Stepwise mutation of a minibinder against a GntR family regulator

The target is a GntR family transcriptional regulator from Planctomycetota.

Target sequence: MYLHLDHQSGEPIYRQIVEQIKFKIACGQLVPADRLPSIRELAGQLKVNPRTVVQAYDELQSGGLVVCKQGQGVFITDNHGAMPAGLRRKAIEDLIKRTLAETSRLGADVSEVRRIFEEVAKEMGAGK

Starting binder sequence: GDDDDDDDDSEEGRRFDRLLLAAFDLWENGAPREEALEIAEQMPEDQRERFLAFQRRFYGADDQ

Folding the sequences together gives this model.
């Protein structure tokens, strides 16, 4: 599993893992019944302490996004009800906020970003 | 004093991580919980209680 960890962001690494897994669920890269890497595998892939991965998986289970099955591993749950819609909305909101922060650094105001967004959206949505 | 923290590469922290991995390997392989509990006995006492709390959550709500 490929995650982009920023050790200099000030945000705890376990939180970054949680949020990026939530994003993958919201965008359909991780679907119900998908198996997450083992504690050993993910810690090795990300070069983080195993306890950090344990904390991340515990957080995901507490949020109802995964189920831990002894003898099998950690799996994406298939019983969210309306939660997948709320998770997707929050992921979209976070992307928009980050985009507005970055475009502000480029000197764009919200009106300009909105106009460009509509143009890009037409190109991508129309397949053109 | 020793400033042993889970985020550093201290000998104690590395030992904790090795024991933690061994316990979760047992969990993933379907070993009886008792084997993981025996590994937890090798941990520092404050880390042991935190570890056991995590382990219980991975085994489900079977709090005995």
């Amino acid at each position: 599993m490929y995650l982009h960890l920023d050790h200099q962001s000030g945000e705890p690494i376990y939180r970054q893992i949680v949020e990026q897994i939530k994003f993958k669920i919201a965008c359909g890269q991780l679907v119900p019944a998908d198996r997450l890497p083992s504690i050993r595998e993910l810690a090795g892939q990300l070069k983080v302490n195993p306890r950090t991965v344990v904390q991340a998986y515990d957080e995901l289970q507490s949020g109802g996004l995964v189920v831990c099955k002894q003898g099998q591993g950690v799996f994406i749950t298939d019983n969210h009800g309306a939660m997948p819609a709320g998770l997707r909305r929050k992921a979209i909101e976070d992307l928009i906020k980050r985009t507005l922060a970055e475009t502000s650094r480029l000197g764009a105001d919200v009106s300009e970003v909105r106009r460009i967004f509509e143009e890009v959206a037409k190109e991508m949505g129309a397949g053109k | 004093g020793d400033d042993d923290d889970d985020d550093d590469d201290s000998e104690e922290g590395r030992r904790f991580d090795r024991l933690l991995l061994a316990a979760f390997d047992l969990w993933e392989n379907g070993a009886p919980r008792e084997e993981a509990l025996e590994i937890a006995e090798q941990m520092p006492e404050d880390q042991r209680e935190r570890f056991l709390a995590f382990q219980r959550r991975f085994y489900g709500a079977d709090d005995q």

All structures here are predicted, and the effect of each mutation is inferred from calculation rather than measured.

The first round changes binder aspartate 2 to proline and aspartate 3 to glutamate, both in the first helix and neither in steady contact with the target. The calculation favors the pair, which becomes the baseline. Pro2 stays free, while Glu3 rests against target Pro12. The longer side chain may supply the needed reach, although the two mutations are not tested separately.

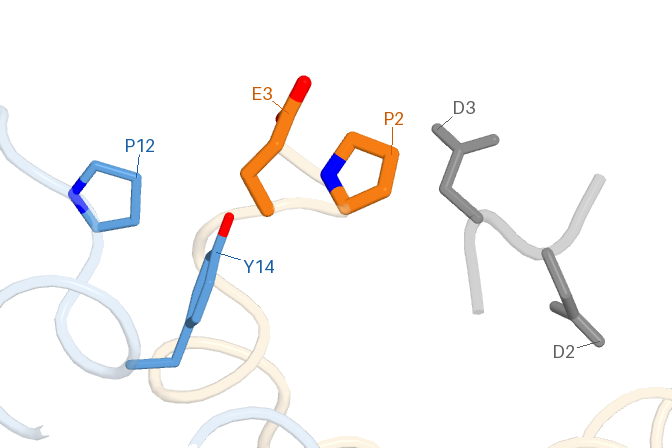
Aspartate 2 to proline and aspartate 3 to glutamate near target Pro12 and Tyr14, with the old binder overlaid on the new pose, old side chains gray, new ones orange and target residues blue. Here and below, any dashes link polar atoms that lie close in one sampled model; a bond that most other predictions lack is treated as absent in the text.

Round two changes glutamate 28 to methionine in the second helix and arginine 57 to lysine in the fourth. Glu28 lies against target Ser38, while Arg57 forms a salt bridge with target Asp58 and hydrogen bonds with Gln61 and Ser62. The modelled interaction gets much weaker. Met28 shifts to target Gln72 and Gly73, and Lys57 keeps the salt bridge but loses Ser62. Binder Phe58 also leaves target Val54, Tyr57 and Asp58, so disturbed packing nearby may contribute.

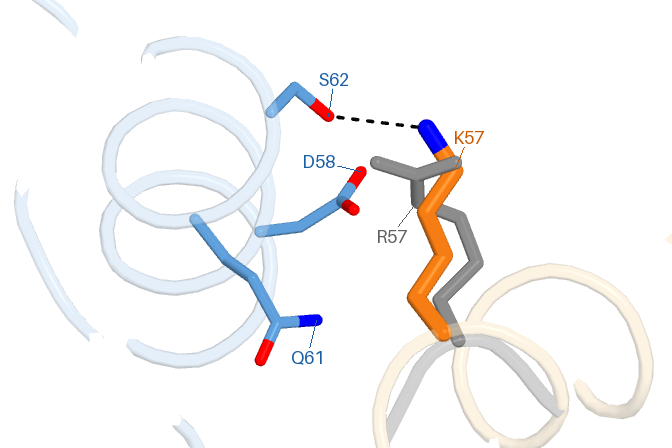
Arginine 57 to lysine, beside target Asp58, Gln61 and Ser62.

Next come aspartate 4 to alanine, at a position with no steady partner, and phenylalanine 16 to tryptophan, where the second helix meets target Arg51. This variant is strongly disfavored. Trp16 still meets Arg51 and Ala4 grazes target Gln55, but binder Asp5 and Asp6 lose hydrogen bonds to target Asn49. Either mutation might have shifted the first helix.

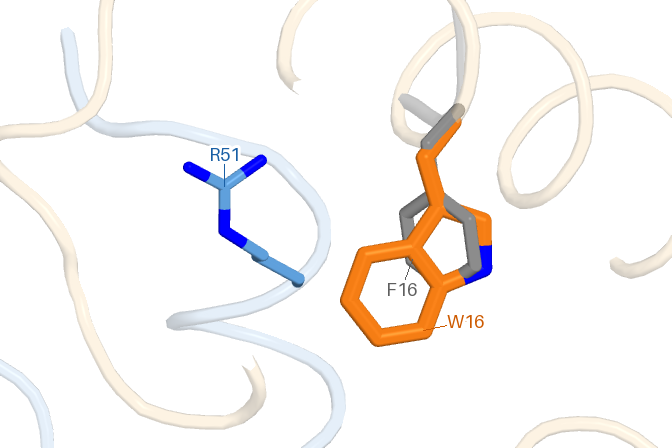
Phenylalanine 16 to tryptophan, beside target Arg51.

Round four changes aspartate 25 to asparagine and arginine 57 to alanine, residues that form salt bridges with target Arg40 and Asp58, respectively. The modelled interaction weakens. Asn25 only brushes Arg40, and Ala57 retains just the backbone hydrogen bond to target Gln61, making lost charge pairing the likely cause. The penalty is smaller than in round two, which suggests that lysine was not solely responsible there.

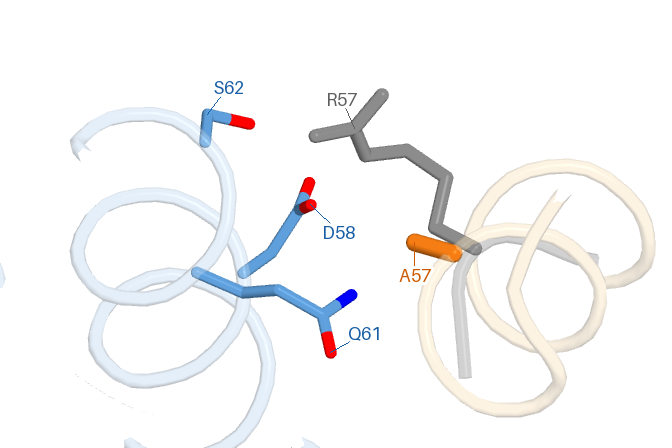
Arginine 57 to alanine, with target Asp58, Gln61 and Ser62.

In round five, leucine 21 to phenylalanine accompanies phenylalanine 58 to glutamine. Leu21 sits against target Ile39, Arg40 and Pro50, and Phe58 against target Val54, Tyr57, Asp58 and Cys68. The calculation heavily disfavors the result. The binder can no longer be placed reliably, so its contacts are unknown. A ring may crowd the leucine site, while glutamine gives up a broad nonpolar face.

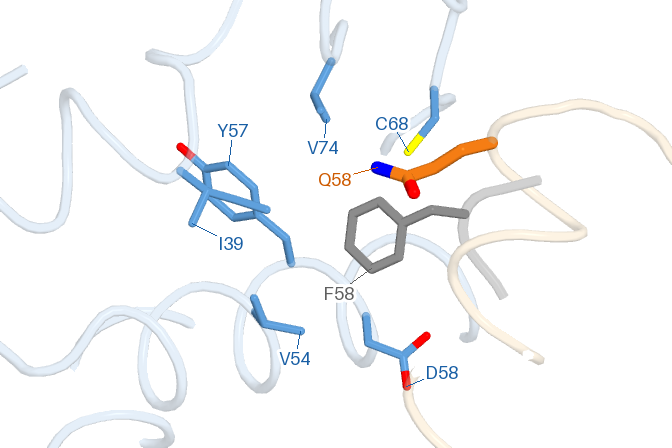
Phenylalanine 58 to glutamine, among target residues including Val54, Tyr57, Asp58 and Cys68.

Round six alters the second helix, changing aspartate 17 to isoleucine and tryptophan 27 to aspartate. Asp17 touches target Pro50 and pairs with Arg51. Trp27 lies across target Cys68, Lys69, Gln70, Gly73 and Val74, its backbone bonded to that of Gly71. The predicted interaction is far weaker, and no dependable arrangement emerges. Removing either the complementary charge or the large ring could account for this.

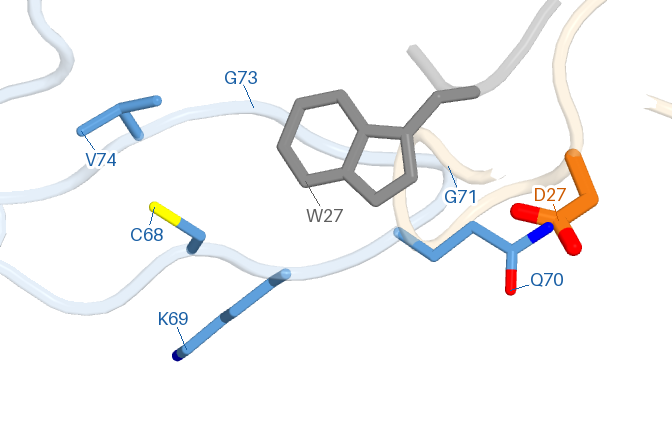
Tryptophan 27 to aspartate, overlaid on the earlier pose near target Cys68, Gln70, Gly71 and Val74.

Round seven combines tryptophan 27 to arginine, at that same site on the target's strands, with aspartate 6 to leucine. Asp6 touches target Ile13 and Val48 and hydrogen bonds with Asn49. The pair is strongly disfavored. Leu6 moves to target Arg51, while Arg27 keeps the backbone bond to Gly71 but lies against only Gln70. A flexible, charged chain appears to replace the flat indole poorly, though Leu6 may share the cost.

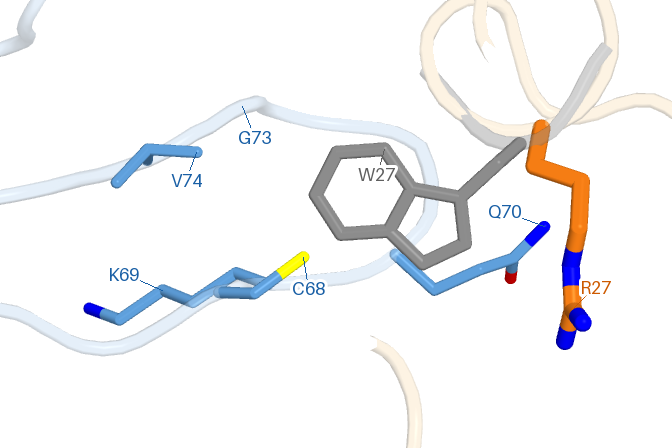
Tryptophan 27 to arginine, with target Cys68, Lys69, Gln70, Gly73 and Val74.

The eighth round changes glycine 13 to lysine and arginine 50 to phenylalanine. The Gly13 backbone hydrogen bonds with target Arg51, and binder Arg50 holds a like charge near that residue. The modelled interaction weakens sharply. Phe50 settles against Arg51, but Lys13 brings a new positive charge close to it in place of the hydrogen bond. Binder Asp8 loses its salt bridge to Arg51, and bonds to target Asn49 disappear, consistent with repulsion unsettling this region.

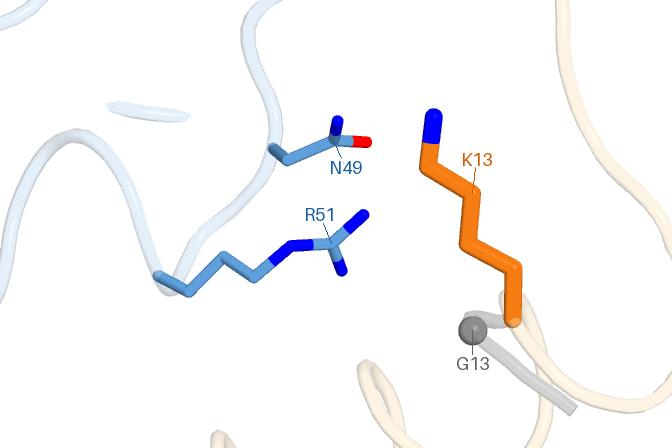
Glycine 13 to lysine, near target Asn49 and Arg51.

Round nine changes aspartate 4 to glutamate, away from steady contact, and leucine 21 to lysine, against target Ile39, Arg40 and Pro50. The variant is greatly disfavored, and its placement is uncertain. Lysine would put a positive charge into a largely nonpolar site beside an arginine, a plausible source of the penalty.

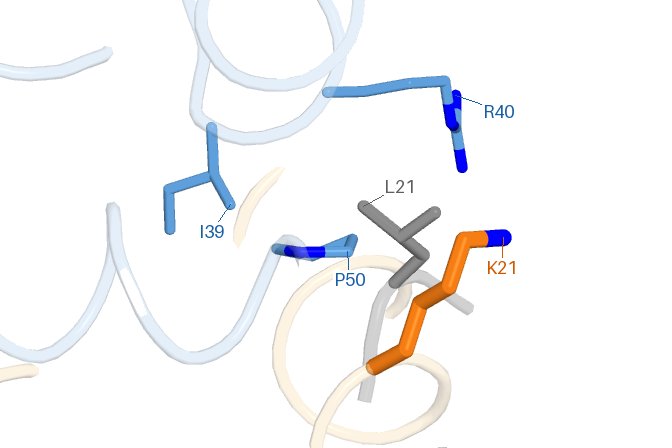
Leucine 21 to lysine, with target Ile39, Arg40 and Pro50.

Aspartate 4 to glutamate returns in round ten with aspartate 6 to glutamate, at the position touching target Ile13, Val48 and Asn49. The calculation is essentially indifferent, and the baseline stays. Neither glutamate holds a steady contact, and target Asn49 loses a hydrogen bond from binder Asp5 while gaining contact with Asp17. The Asp6 contacts seem dispensable here, and the tolerance of Glu4 points toward Lys21 as the difficulty in round nine.

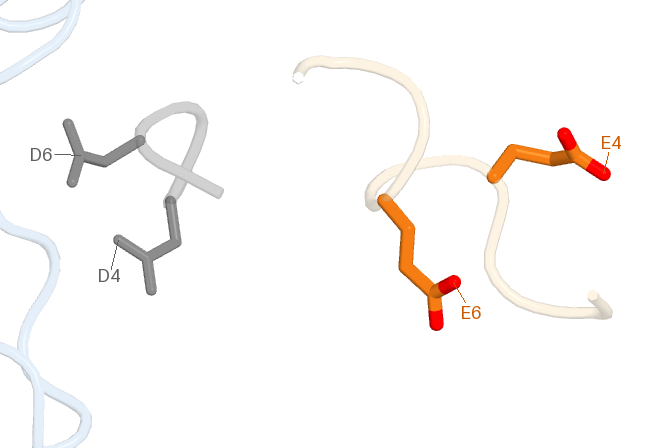
Aspartates 4 and 6 to glutamate, with the old binder overlaid on the new pose and no target residue close enough to draw.

Round eleven changes alanine 22 to methionine in the second helix and glycine 30 to leucine in the following loop. Ala22 lightly touches target Arg40, and Gly30 skims target Gln70 and Gly71. A much weaker modelled interaction results, without a trustworthy structure of the complex. These margins may lack room for larger side chains, or the loop may need glycine's flexibility.

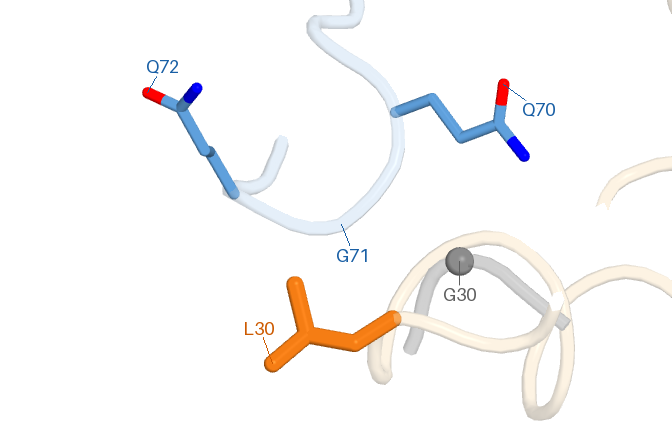
Glycine 30 to leucine, near target Gln70, Gly71 and Gln72.

In round twelve, glutamate 28 to glycine is paired with phenylalanine 54 to tryptophan. Glu28 contacts target Ser38, and Phe54, in the fourth helix, contacts target Val54. The modelled interaction gets stronger, and both mutations enter the baseline. Gly28 brushes target Gly71 and Gln72, while Trp54 spreads across target Arg51, Val54, Gln55 and Asp58. Wider coverage of this target helix is a likely reason, though removing the glutamate may also help.

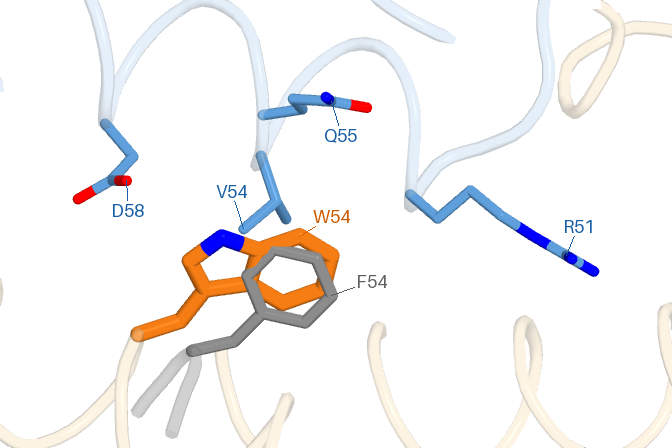
Phenylalanine 54 to tryptophan, with target Arg51, Val54, Gln55 and Asp58.

Round thirteen changes tryptophan 54 to tyrosine on that same surface, and glutamate 3 to glutamine, where contact with target Pro12 is now faint. The calculation strongly disfavors this combination. Gln3 has no stable partner, Tyr54 keeps the other contacts but misses target Arg51, and binder Leu20 leaves target Pro50. Both the smaller ring and the lost negative charge could matter.

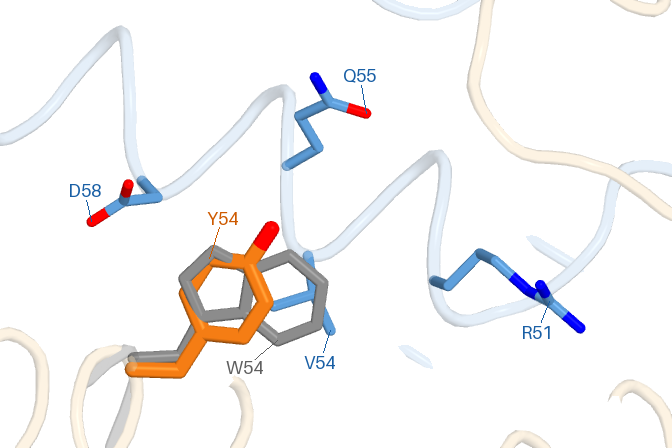
Tryptophan 54 to tyrosine, with target Arg51, Val54, Gln55 and Asp58.

Round fourteen brings glycine 30 to arginine, at the edge of target Gln70 and Gly71, and arginine 50 to tryptophan, near the like charge of target Arg51. The predicted interaction is much weaker, and the binder's position is unresolved. No contacts are available to explain it, but the parallel with round eleven suggests that the loop prefers glycine.

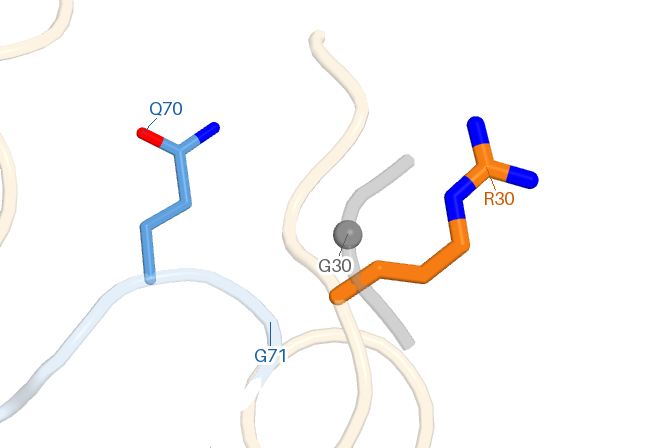
Glycine 30 to arginine, beside target Gln70 and Gly71.

The fifteenth round changes glutamate 3 to methionine and leucine 20 to phenylalanine. Glu3 grazes target Pro12, while Leu20, in the second helix, fits against target Pro50, Arg51 and Val54. The variant is disfavored by a wide margin and cannot be positioned with confidence. A rigid ring may not fit where leucine does, although this variant also loses the charge at position 3.

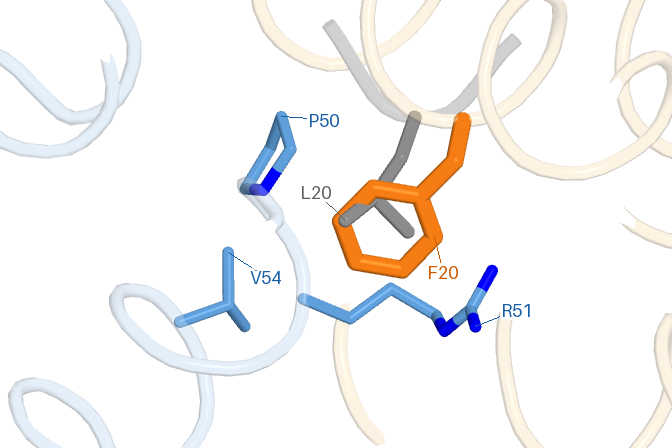
Leucine 20 to phenylalanine, with target Pro50, Arg51 and Val54.

Round sixteen changes aspartate 6 to alanine and phenylalanine 24 to tyrosine. Asp6 now contacts target Ile13, Val48, Asn49 and Thr52, and Phe24 rests on target Ile39 and Val54. The modelled interaction becomes far weaker, leaving no reliable geometry. Burying a hydroxyl against nonpolar residues could be costly, but that effect cannot be separated from the loss of the aspartate.

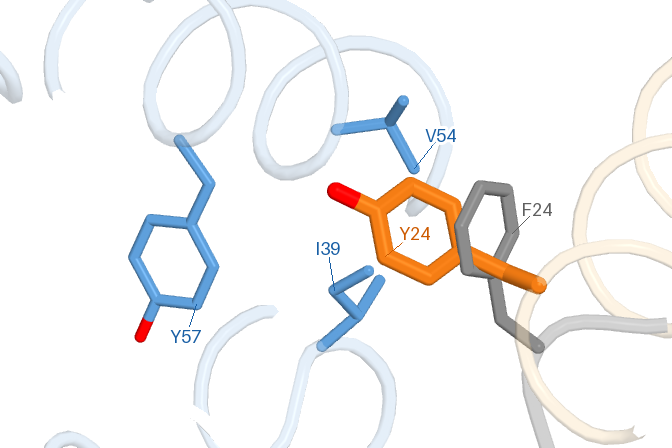
Phenylalanine 24 to tyrosine, near target Ile39, Val54 and Tyr57.

Round seventeen combines aspartate 6 to glutamate, at the site beside target Ile13 and Asn49, with glutamine 55 to serine, a fourth-helix binder position without steady target contact. The calculation favors the pair, and both are carried forward. Glu6 lies against target Pro12 and Ile13 and hydrogen bonds to the backbone of Ile13 and Tyr14, while Ser55 remains free. Binder Pro2 gains target Tyr14 and Gln55, and binder Asp5 pairs with target Arg51, although Leu20 and Trp54 lose some packing. Glutamate's reach may reseat the first helix, but it brought no gain in round ten, so any benefit seems to depend on the surrounding sequence.

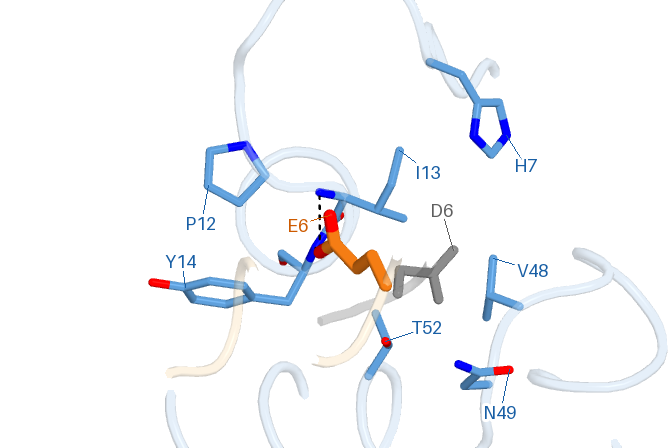
Aspartate 6 to glutamate, among target residues including Pro12, Ile13, Tyr14 and Asn49.

Round eighteen changes phenylalanine 16 to isoleucine and phenylalanine 58 to aspartate. Phe16 meets target Arg51, and Phe58 now rests on target Ile39 and Cys68. The modelled interaction weakens greatly. Ile16 maintains its contact, but binder Asp58 finds no partner, and binder Asp5 loses its hold on target Asn49 and Arg51. A carboxylate probably suits the nonpolar patch poorly, in keeping with the result for glutamine.

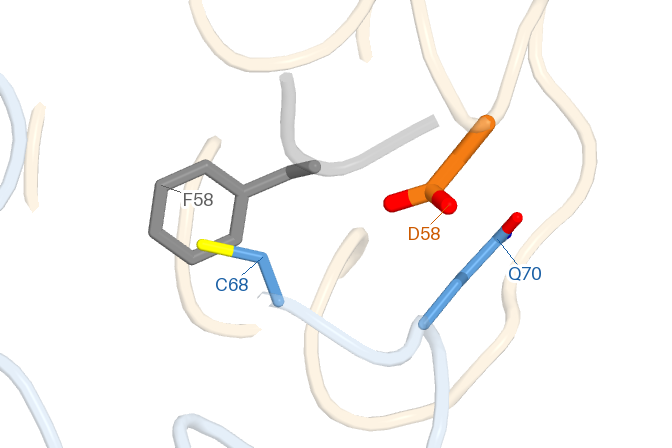
Phenylalanine 58 to aspartate near target Cys68 and Gln70, with the old binder overlaid on the new pose.

Round nineteen changes leucine 21 to arginine, against target Ile39, Arg40 and Pro50, and tyrosine 59 to glutamine, against target Gln70. The pair is strongly disfavored, and the prediction settles on no credible placement. Like lysine, arginine would bring positive charge to a nonpolar site near Arg40, though losing the tyrosine ring may add to the effect.

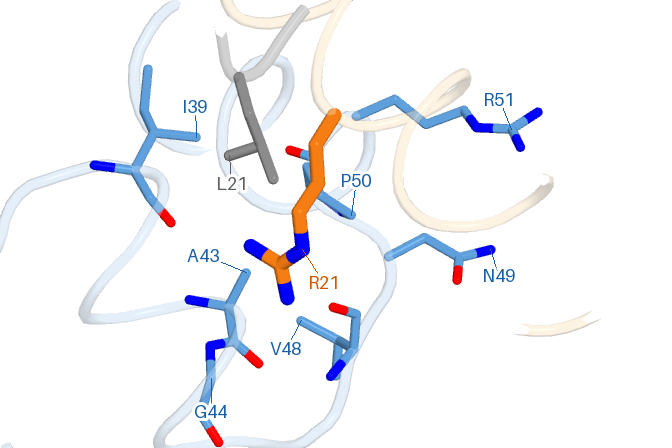
Leucine 21 to arginine, overlaid on the earlier pose near target Ile39, Ala43, Val48 and Pro50.

The best design is therefore the one from round seventeen, which the calculation favors greatly over the start. It carries Pro2, Glu3, Glu6, Gly28, Trp54 and Ser55, and its interface is predicted with confidence.

Final binder sequence: GPEDDEDDDSEEGRRFDRLLLAAFDLWGNGAPREEALEIAEQMPEDQRERFLAWSRRFYGADDQ

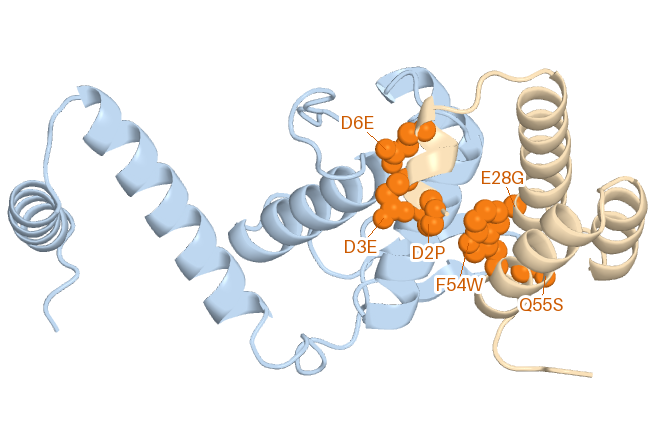
The final complex, with the target pale blue, the binder pale orange and side chains that differ from the start shown as orange spheres.

Because the mutations come in pairs, preferences at single positions remain inferences. The predictions favor a closely fitted nonpolar core, with binder Leu20 and Phe16 against target Arg51, Leu21 on target Ile39 and Pro50, and Phe24 on target Ile39 and Val54. Around this core they favor broad aromatic side chains: binder Trp27 across the target's strands from Cys68 to Val74, Trp54 on the helix bearing target Val54 and Asp58, and Phe58 against target Ile39 and Cys68.

The favored polar residues complement the target's charges. Binder Asp5, Asp8 and Asp17 surround target Arg51, binder Asp25 pairs with target Arg40, and binder Arg57 pairs with target Asp58, while glutamates at positions 3 and 6 reach the segment from target Pro12 to Tyr14. The calculations argue against new positive charge near the target's arginines, larger residues in place of the core leucines, polar replacements for the interface aromatics, and added bulk at binder Gly13, Ala22 or Gly30.